# Shaping an antibody against cellular retinoic acid-binding protein 1

The target is cellular retinoic acid-binding protein 1, a small carrier of retinoic acid inside cells. The site centres on a helix with exposed hydrophobic side chains, bordered by loops offering polar groups. The binder is an antibody Fv.

Target sequence: MSKPNYSGTFHMVEQQNMDAYLEALDVNFALRKIVCLLKPTKEITHDPETGAMKIRTLTTFKNFNMDFTIGKEFTEDLGPVDGRTCQTTVSWEGDKLVCVQRGEKEGRGWTHWLEGDKLHLEMRVQGIVAKQVFKKAN

Starting design: VH: QITLKESGPTLVKPTQTLTLTCTFSGFSIEKDHAYVSWIRQPPGKALEWLASIFIAIIEFNNPSLKSRLTVTKDTSKNQVVLTMTNMDPVDTATYYCARLLVTSLQSDTLDVWGQGTLVTVSS VL: DIQMTQSPSSLSTSVGDRVTITCRASQGVVSYLAWYQQKPGKAPKLLIYAASSLQSGVASRFSGSGSGTDFTFTISSLQPEDVATYFCQQSYRKPMTFGQGTKLEIK

Modelled complex:
Amino acid sequence: MSKPNYSGTFHMVEQQNMDAYLEALDVNFALRKIVCLLKPTKEITHDPETGAMKIRTLTTFKNFNMDFTIGKEFTEDLGPVDGRTCQTTVSWEGDKLVCVQRGEKEGRGWTHWLEGDKLHLEMRVQGIVAKQVFKKAN
Amino acid sequence: QITLKESGPTLVKPTQTLTLTCTFSGFSIEKDHAYVSWIRQPPGKALEWLASIFIAIIEFNNPSLKSRLTVTKDTSKNQVVLTMTNMDPVDTATYYCARLLVTSLQSDTLDVWGQGTLVTVSS
Amino acid sequence: DIQMTQSPSSLSTSVGDRVTITCRASQGVVSYLAWYQQKPGKAPKLLIYAASSLQSGVASRFSGSGSGTDFTFTISSLQPEDVATYFCQQSYRKPMTFGQGTKLEIK
Repeated sequence: MSKPNYSGTFHMVEQQNMDAYLEALDVNFALRKIVCLLKPTKEITHDPETGAMKIRTLTTFKNFNMDFTIGKEFTEDLGPVDGRTCQTTVSWEGDKLVCVQRGEKEGRGWTHWLEGDKLHLEMRVQGIVAKQVFKKAN
Repeated sequence: QITLKESGPTLVKPTQTLTLTCTFSGFSIEKDHAYVSWIRQPPGKALEWLASIFIAIIEFNNPSLKSRLTVTKDTSKNQVVLTMTNMDPVDTATYYCARLLVTSLQSDTLDVWGQGTLVTVSS
Repeated sequence: DIQMTQSPSSLSTSVGDRVTITCRASQGVVSYLAWYQQKPGKAPKLLIYAASSLQSGVASRFSGSGSGTDFTFTISSLQPEDVATYFCQQSYRKPMTFGQGTKLEIK
């Protein structure tokens, strides 16, 4: 079975529980308020032959960049998010991309999946779950 | 060059409403991801944070003061206005406006302050 | 509210001496802790942010350390122009709160 190609540009249309997720990462109230007002755009480049991925999260505040190969553990610099470093692996679970971010915070990770023209993101830390939904651009 | 300056009355009678204006220059609340904050300092006492405003209408208030405070902005004039109702002699303080600059997801600072204005509430 | 308690409330020492001021938070504030200098009749001036980072343009004799609930501010060699009141301030949770201040004087 071929895996989905995540390439595209996606604009956020829905967000839940980001304040609690950021609080569990020890992000202060002022920064949480700014982040919760953002409307990110994701630009994803996915090479299905190599498994290489580039995820660019673009906002009016700050841009976030993530480069990795599916299945290969890497050291992730989360300094721009919460000042931490994690040992991170992204792998397939069915058609979903599941990320485990091993480090100081328990249960940290995320899951991306596609449904029609929607890209879903679930972010997890210490039992807290936050969600974002993006719509694919034309 | 970034500046903030408070303006308004220096003497207010008990029960009157205080209106202070913060005029700022050299930064944008939206572009620089900054709050404009109001802080007061009673003579010889600690600083007290009153409220802050950002591009969304977000107001941080001490619960005991919340019903007395209003903060508004006029971005075309680079002004933020603090209104505080029912003034009492205990509200005598130097009132400052300051920039709370958010520089990353793990840091923020009250990095630039106005010179302050002393407001005396006389009985 | 998170209460910030400074020690000592006042301090008198000599030029060239090392000065240490402590700040304790009633709840953990991670590293969202700043130190300000306030001279008489003036607005506070930011010296240290994020517990240990030196603000641009601030002399290197000023430093900060700590995390969680216990923080220390240090002047490595006191200068005459350092006579002021010093405040810590947490920005982790609202309301943002300040320590009561430490008045520093020269003997």

Every structure and outcome here is computed, and nothing has been measured. H: and L: mark the antibody's heavy and light chains, each numbered sequentially, while unprefixed residues belong to the target. Each trial modifies the current lead, the best design so far, and is compared with it.

## 1. What does H:T103->V + H:D108->I do to the starting design?

The pair is predicted to be advantageous and gives the new current lead. In CDR-H3, H:D108 hydrogen-bonds to N28, whereas H:I108 rests against A30. H:T103 only grazes K62, and valine finds no steady partner. Replacing a charge with a hydrocarbon beside the helix plausibly helps, though neither mutation is tested alone.

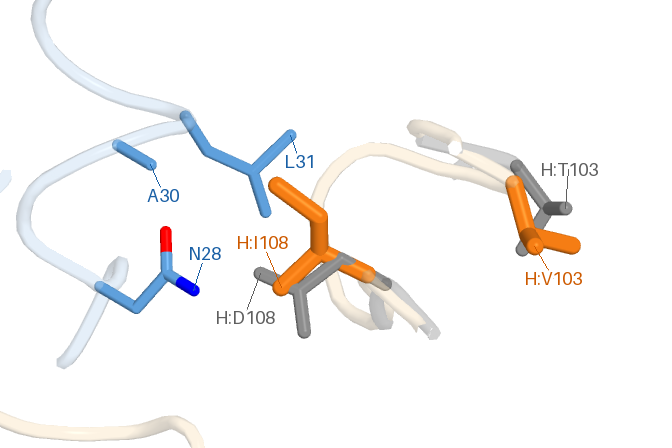
H:D108->I + H:T103->V near N28, A30 and L31, with old side chains gray, new ones orange and target residues blue. These views use one predicted model apiece and draw its polar contacts as dashes; the text goes by what most predictions agree on, which may be fewer bonds.

## 2. How does H:F54->L fare?

It is predicted to be tolerated, ranking about level, so the current lead stays. In CDR-H2, phenylalanine touches I34 and L37, while leucine reaches only I34. Elsewhere, H:H33 loses I34, and L:Y92 trades its hydrogen bond to D26 for a backbone bond with F29. The ring appears dispensable.

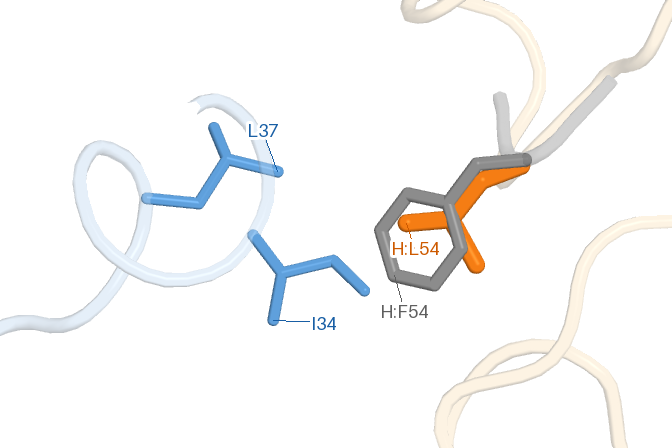
H:F54->L beside I34 and L37.

## 3. What comes of H:H33->F?

The variant is a better predicted binder and becomes the current lead. This CDR-H1 position keeps its contacts with I34 and F61 and adds T60. Phenylalanine is less polar than histidine, which probably suits those two hydrophobic neighbours. Meanwhile L:Y32 gains L31, and L:Y92 loses its hydrogen bond to D26.

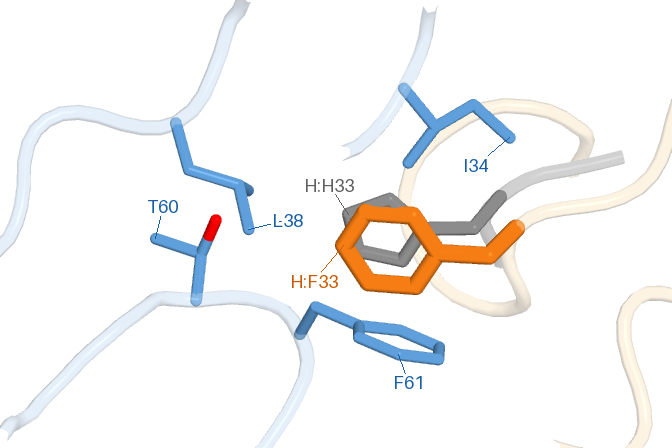
H:H33->F among I34, L38, T60 and F61.

## 4. Where does H:F54->G + H:V102->P + H:V103->I rank?

It is superior by the score, and all three mutations carry forward. Glycine gives up the ring's contacts with I34 and L37, but neighbouring H:I55 picks up L37. H:P102 keeps valine's contact with F61 and drops L31. Where H:V103 merely brushes K62, H:I103 hydrogen-bonds to it through its own backbone, and L:Y92 also regains its bond to D26. Proline may hold CDR-H3 in a useful shape, but the credit cannot be divided.

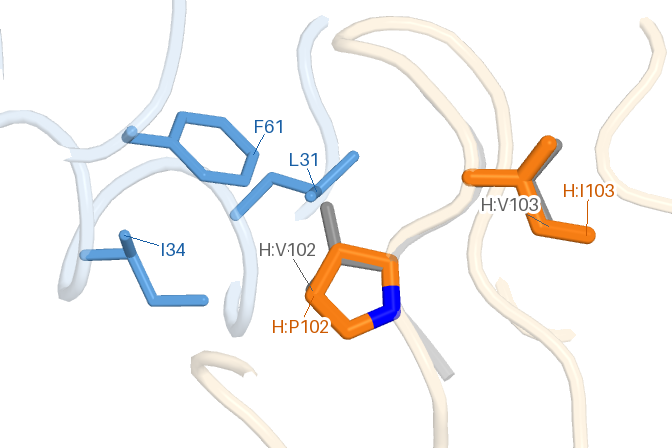
H:V102->P + H:V103->I with L31, I34 and F61.

## 5. What happens with H:I58->Q + L:R93->F + L:M96->W?

The combination is predicted to be severely damaging and is set aside. H:I58 lies against K33 and L37, while glutamine holds neither. In CDR-L3, the salt bridge from L:R93 to E23 gives way to a faint touch on F29. L:W96 keeps methionine's contact with F29 and adds A30, apparently too little to offset the lost packing and charge pairing.

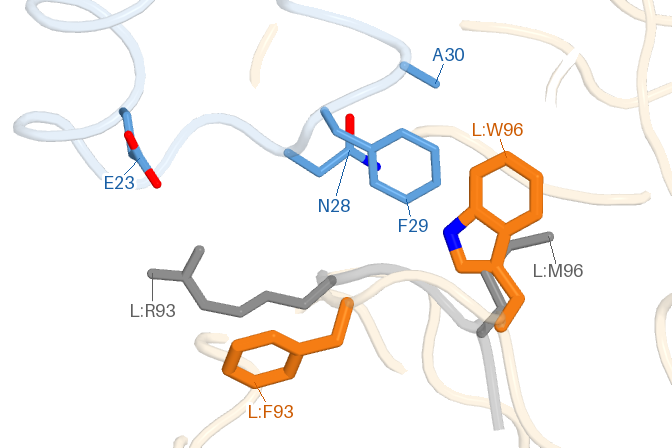
L:M96->W + L:R93->F near E23, N28, F29 and A30.

## 6. How does the design respond to H:Y35->R + H:S104->R?

It becomes a far poorer predicted binder, so the current lead stands. H:Y35 nestles against A30 and I34 and hydrogen-bonds to the A30 backbone. The variant adopts a different pose, with H:R35 forming a salt bridge to E14 and a hydrogen bond to Q16. H:S104 skims L31 and K62, but its replacement has no steady contact. Long, charged side chains may fit poorly against the hydrophobic helix.

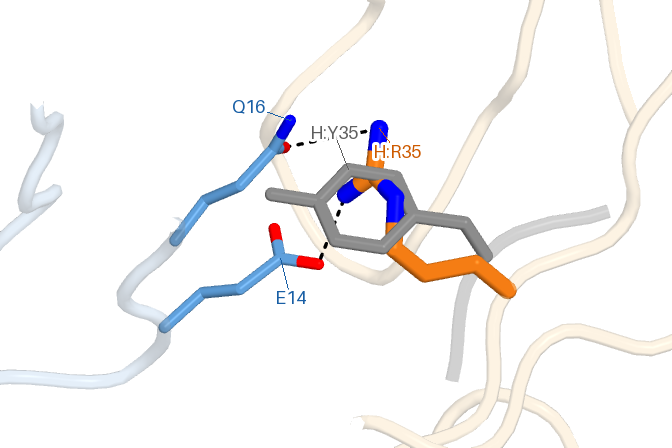
H:Y35->R with E14 and Q16, the old binder laid onto the new pose.

## 7. What is the effect of H:F33->L + H:F60->W?

The pair is inferior by the score and is dropped. Leucine retains I34 and F61 but loses L38 and T60. Tryptophan, despite its size, keeps F29 and K33 while losing A30. New contacts from H:A56 to L37 and from H:P102 to I34 do not appear to compensate, suggesting that phenylalanine fits better at one or both positions.

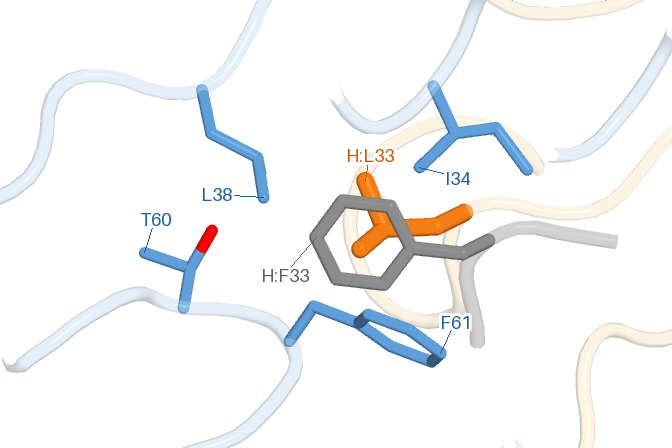
H:F33->L among I34, L38, T60 and F61.

## 8. What follows from H:F60->N + H:S104->R + L:Y32->F?

These mutations are predicted to be highly damaging, and none is kept. The variant cannot be placed reliably on the target, so its contacts offer no explanation. In the current lead, H:F60 covers F29, A30 and K33, H:S104 lies at the edge of L31 and K62, and L:Y32 hydrogen-bonds to the backbones of D26 and N28. Losing a ring, adding a charge or removing a hydroxyl could each contribute.

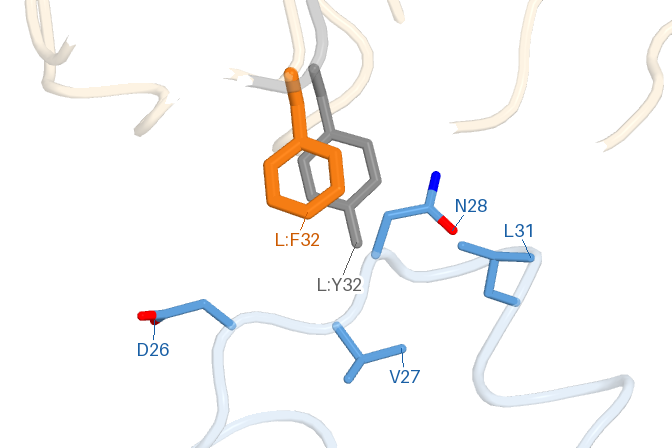
L:Y32->F near D26, V27, N28 and L31, the variant laid onto the earlier design's pose.

## 9. How does H:F33->G + L:M96->L compare?

It is a much poorer predicted binder than the current lead, which remains. Glycine reduces the ring's contacts with I34, L38, T60 and F61 to a glancing touch on I34, although H:I55 now reaches that residue. L:L96 meets F29 as methionine does, so the missing ring is the likelier cause.

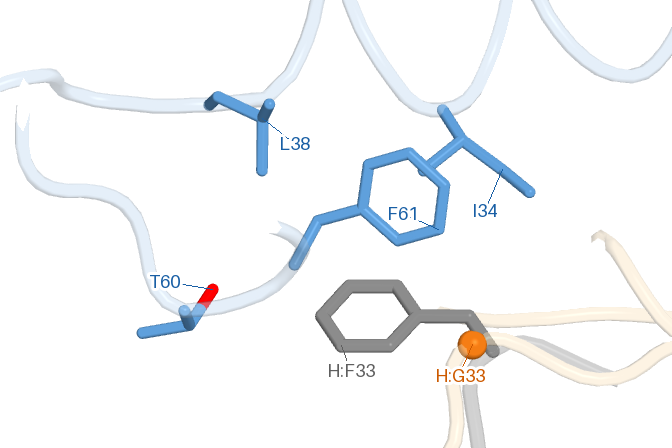
H:F33->G beside I34, L38, T60 and F61.

## 10. What does H:L105->W + L:Y32->V bring?

The pair is predicted to be damaging and is not adopted. H:L105 sits against F61, F64 and V81. Tryptophan keeps V81 but exchanges the aromatic partners for V27, D82 and G83, and its backbone bonds to N28. L:V32 scarcely reaches N28, forfeiting tyrosine's contact with L31 and its bonds to the D26 and N28 backbones. The new contacts seem worth less than those surrendered.

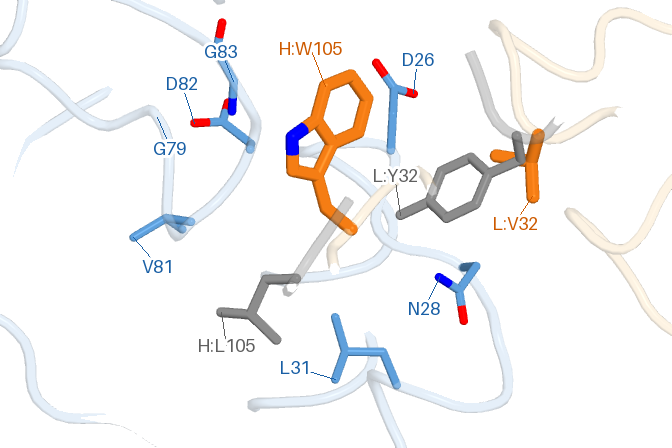
H:L105->W + L:Y32->V with D26, N28, L31, V81, D82 and G83.

## 11. Where does L:S91->Y + L:Y92->H + L:R93->S leave the design?

It is far inferior by the score, and the current lead is unchanged. L:Y91 preserves serine's backbone hydrogen bond to N28. However, L:H92 loses tyrosine's bond to D26 and its close fit against D26 and N28, while L:S93 loses the E23 salt bridge and only grazes F29. L:Y32 also loses its bond to N28. Erosion of this polar network probably explains the drop.

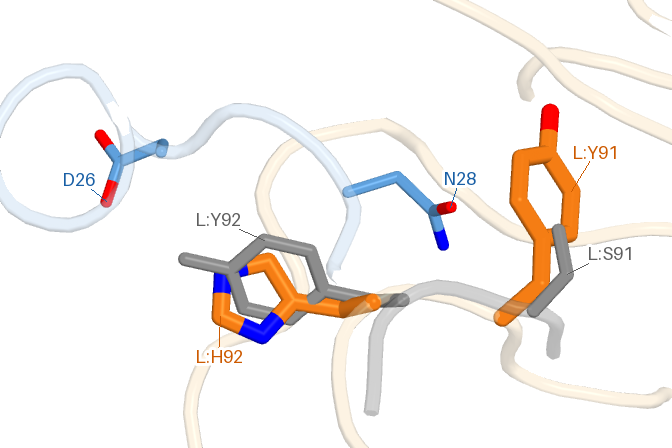
L:Y92->H + L:S91->Y beside D26 and N28.

## 12. How does H:L105->F + H:Q106->S + H:I108->Y turn out?

The result is a far poorer predicted binder and is discarded. H:F105 touches P80 in place of F61, F64 and V81. H:Q106 hydrogen-bonds to the backbones of G79, P80 and V81, while serine, presumably too short, makes no steady contact. H:Y108 adds A30 and I34 to isoleucine's contact with L31, but H:I58 loses K33 and L37, and H:F60 loses F29. The added bulk may displace CDR-H2.

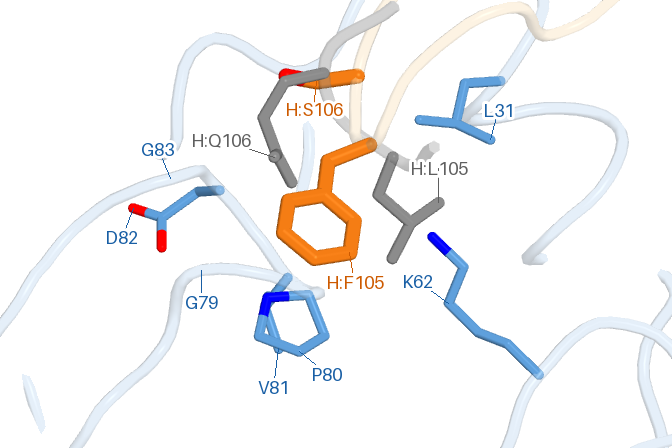
H:L105->F + H:Q106->S near G79, P80, V81, D82 and G83.

## 13. What results from H:F33->L + H:Q106->V + H:I108->V?

The set is predicted to be strongly damaging and is left behind. H:L33 again misses L38 and T60. H:V106 still touches D82, but its side chain cannot form glutamine's hydrogen bonds. H:V108 keeps L31 and adds N28. The drop exceeds that of trial 7, which shares H:F33->L, pointing tentatively to the loss of glutamine.

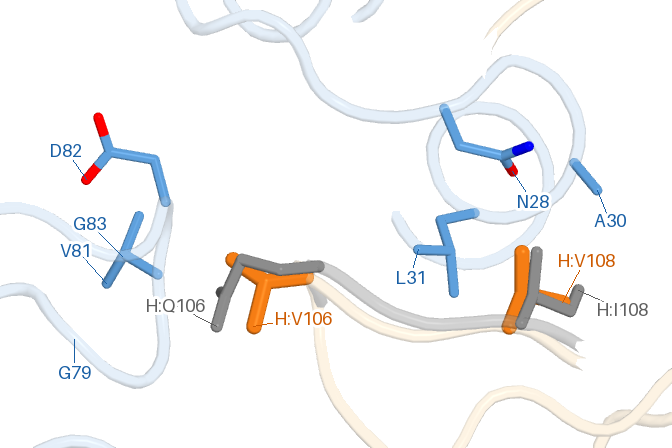
H:Q106->V + H:I108->V with N28, L31, G79, V81 and D82.

## 14. How does H:F33->W + H:L105->I + L:R93->Y perform?

By the score it is far inferior, and the current lead holds. H:W33 keeps phenylalanine's partners and adds a hydrogen bond to the T60 backbone. Yet H:I105 leaves F61, F64 and V81 for V27 and D82, and neighbouring H:Q106 loses its bonds to G79 and V81. L:Y93 gives up the E23 salt bridge and just brushes F29. These losses may mask any benefit from tryptophan.

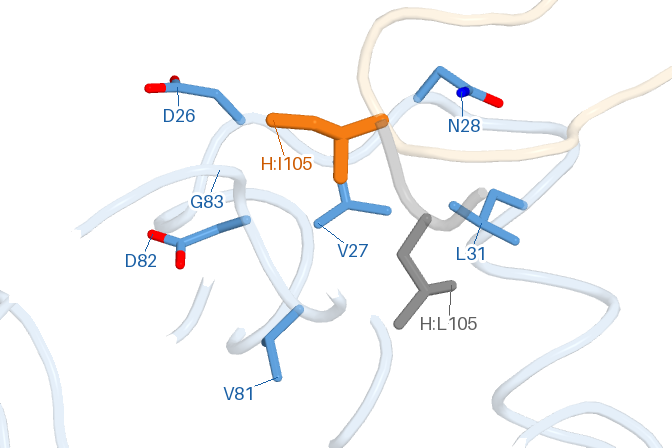
H:L105->I near V27, N28, L31, V81 and D82.

## What does this target want from a binder?

The best design comes from trial 4 and is a far better predicted binder than the start, with a confidently modelled interface. It differs from the start by H:H33->F + H:F54->G + H:V102->P + H:T103->I + H:D108->I.

Final design: VH: QITLKESGPTLVKPTQTLTLTCTFSGFSIEKDFAYVSWIRQPPGKALEWLASIGIAIIEFNNPSLKSRLTVTKDTSKNQVVLTMTNMDPVDTATYYCARLLPISLQSITLDVWGQGTLVTVSS VL: DIQMTQSPSSLSTSVGDRVTITCRASQGVVSYLAWYQQKPGKAPKLLIYAASSLQSGVASRFSGSGSGTDFTFTISSLQPEDVATYFCQQSYRKPMTFGQGTKLEIK

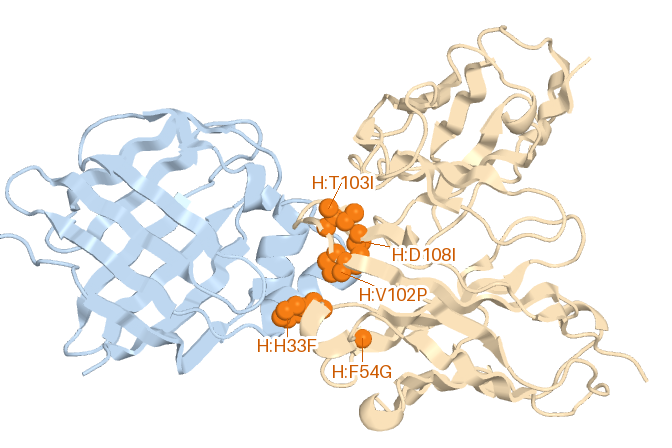
The whole final complex, with the target pale blue, the binder pale orange and side chains that differ from the start as orange spheres.

Around the helix and F61, the predictions favor hydrophobic side chains of suitable shape. Phenylalanine at H:33 has the clearest support, from a single mutation. Evidence from combined mutations favors tyrosine at H:35, phenylalanine at H:60, leucine at H:105 and isoleucine at H:58 and H:108, alongside H:P102 and H:I103. H:54 appears to need no ring.

At the polar borders, they favor H:Q106 bonding to the backbone from G79 to V81, L:Y32 and L:Y92 engaging D26 and N28, and L:R93 pairing with E23, although none is tested in isolation. They disfavor stripping those polar groups, shrinking H:F33, or introducing arginine at H:35 or H:104. Larger side chains bring no predicted gain in variants that also sacrifice these anchors.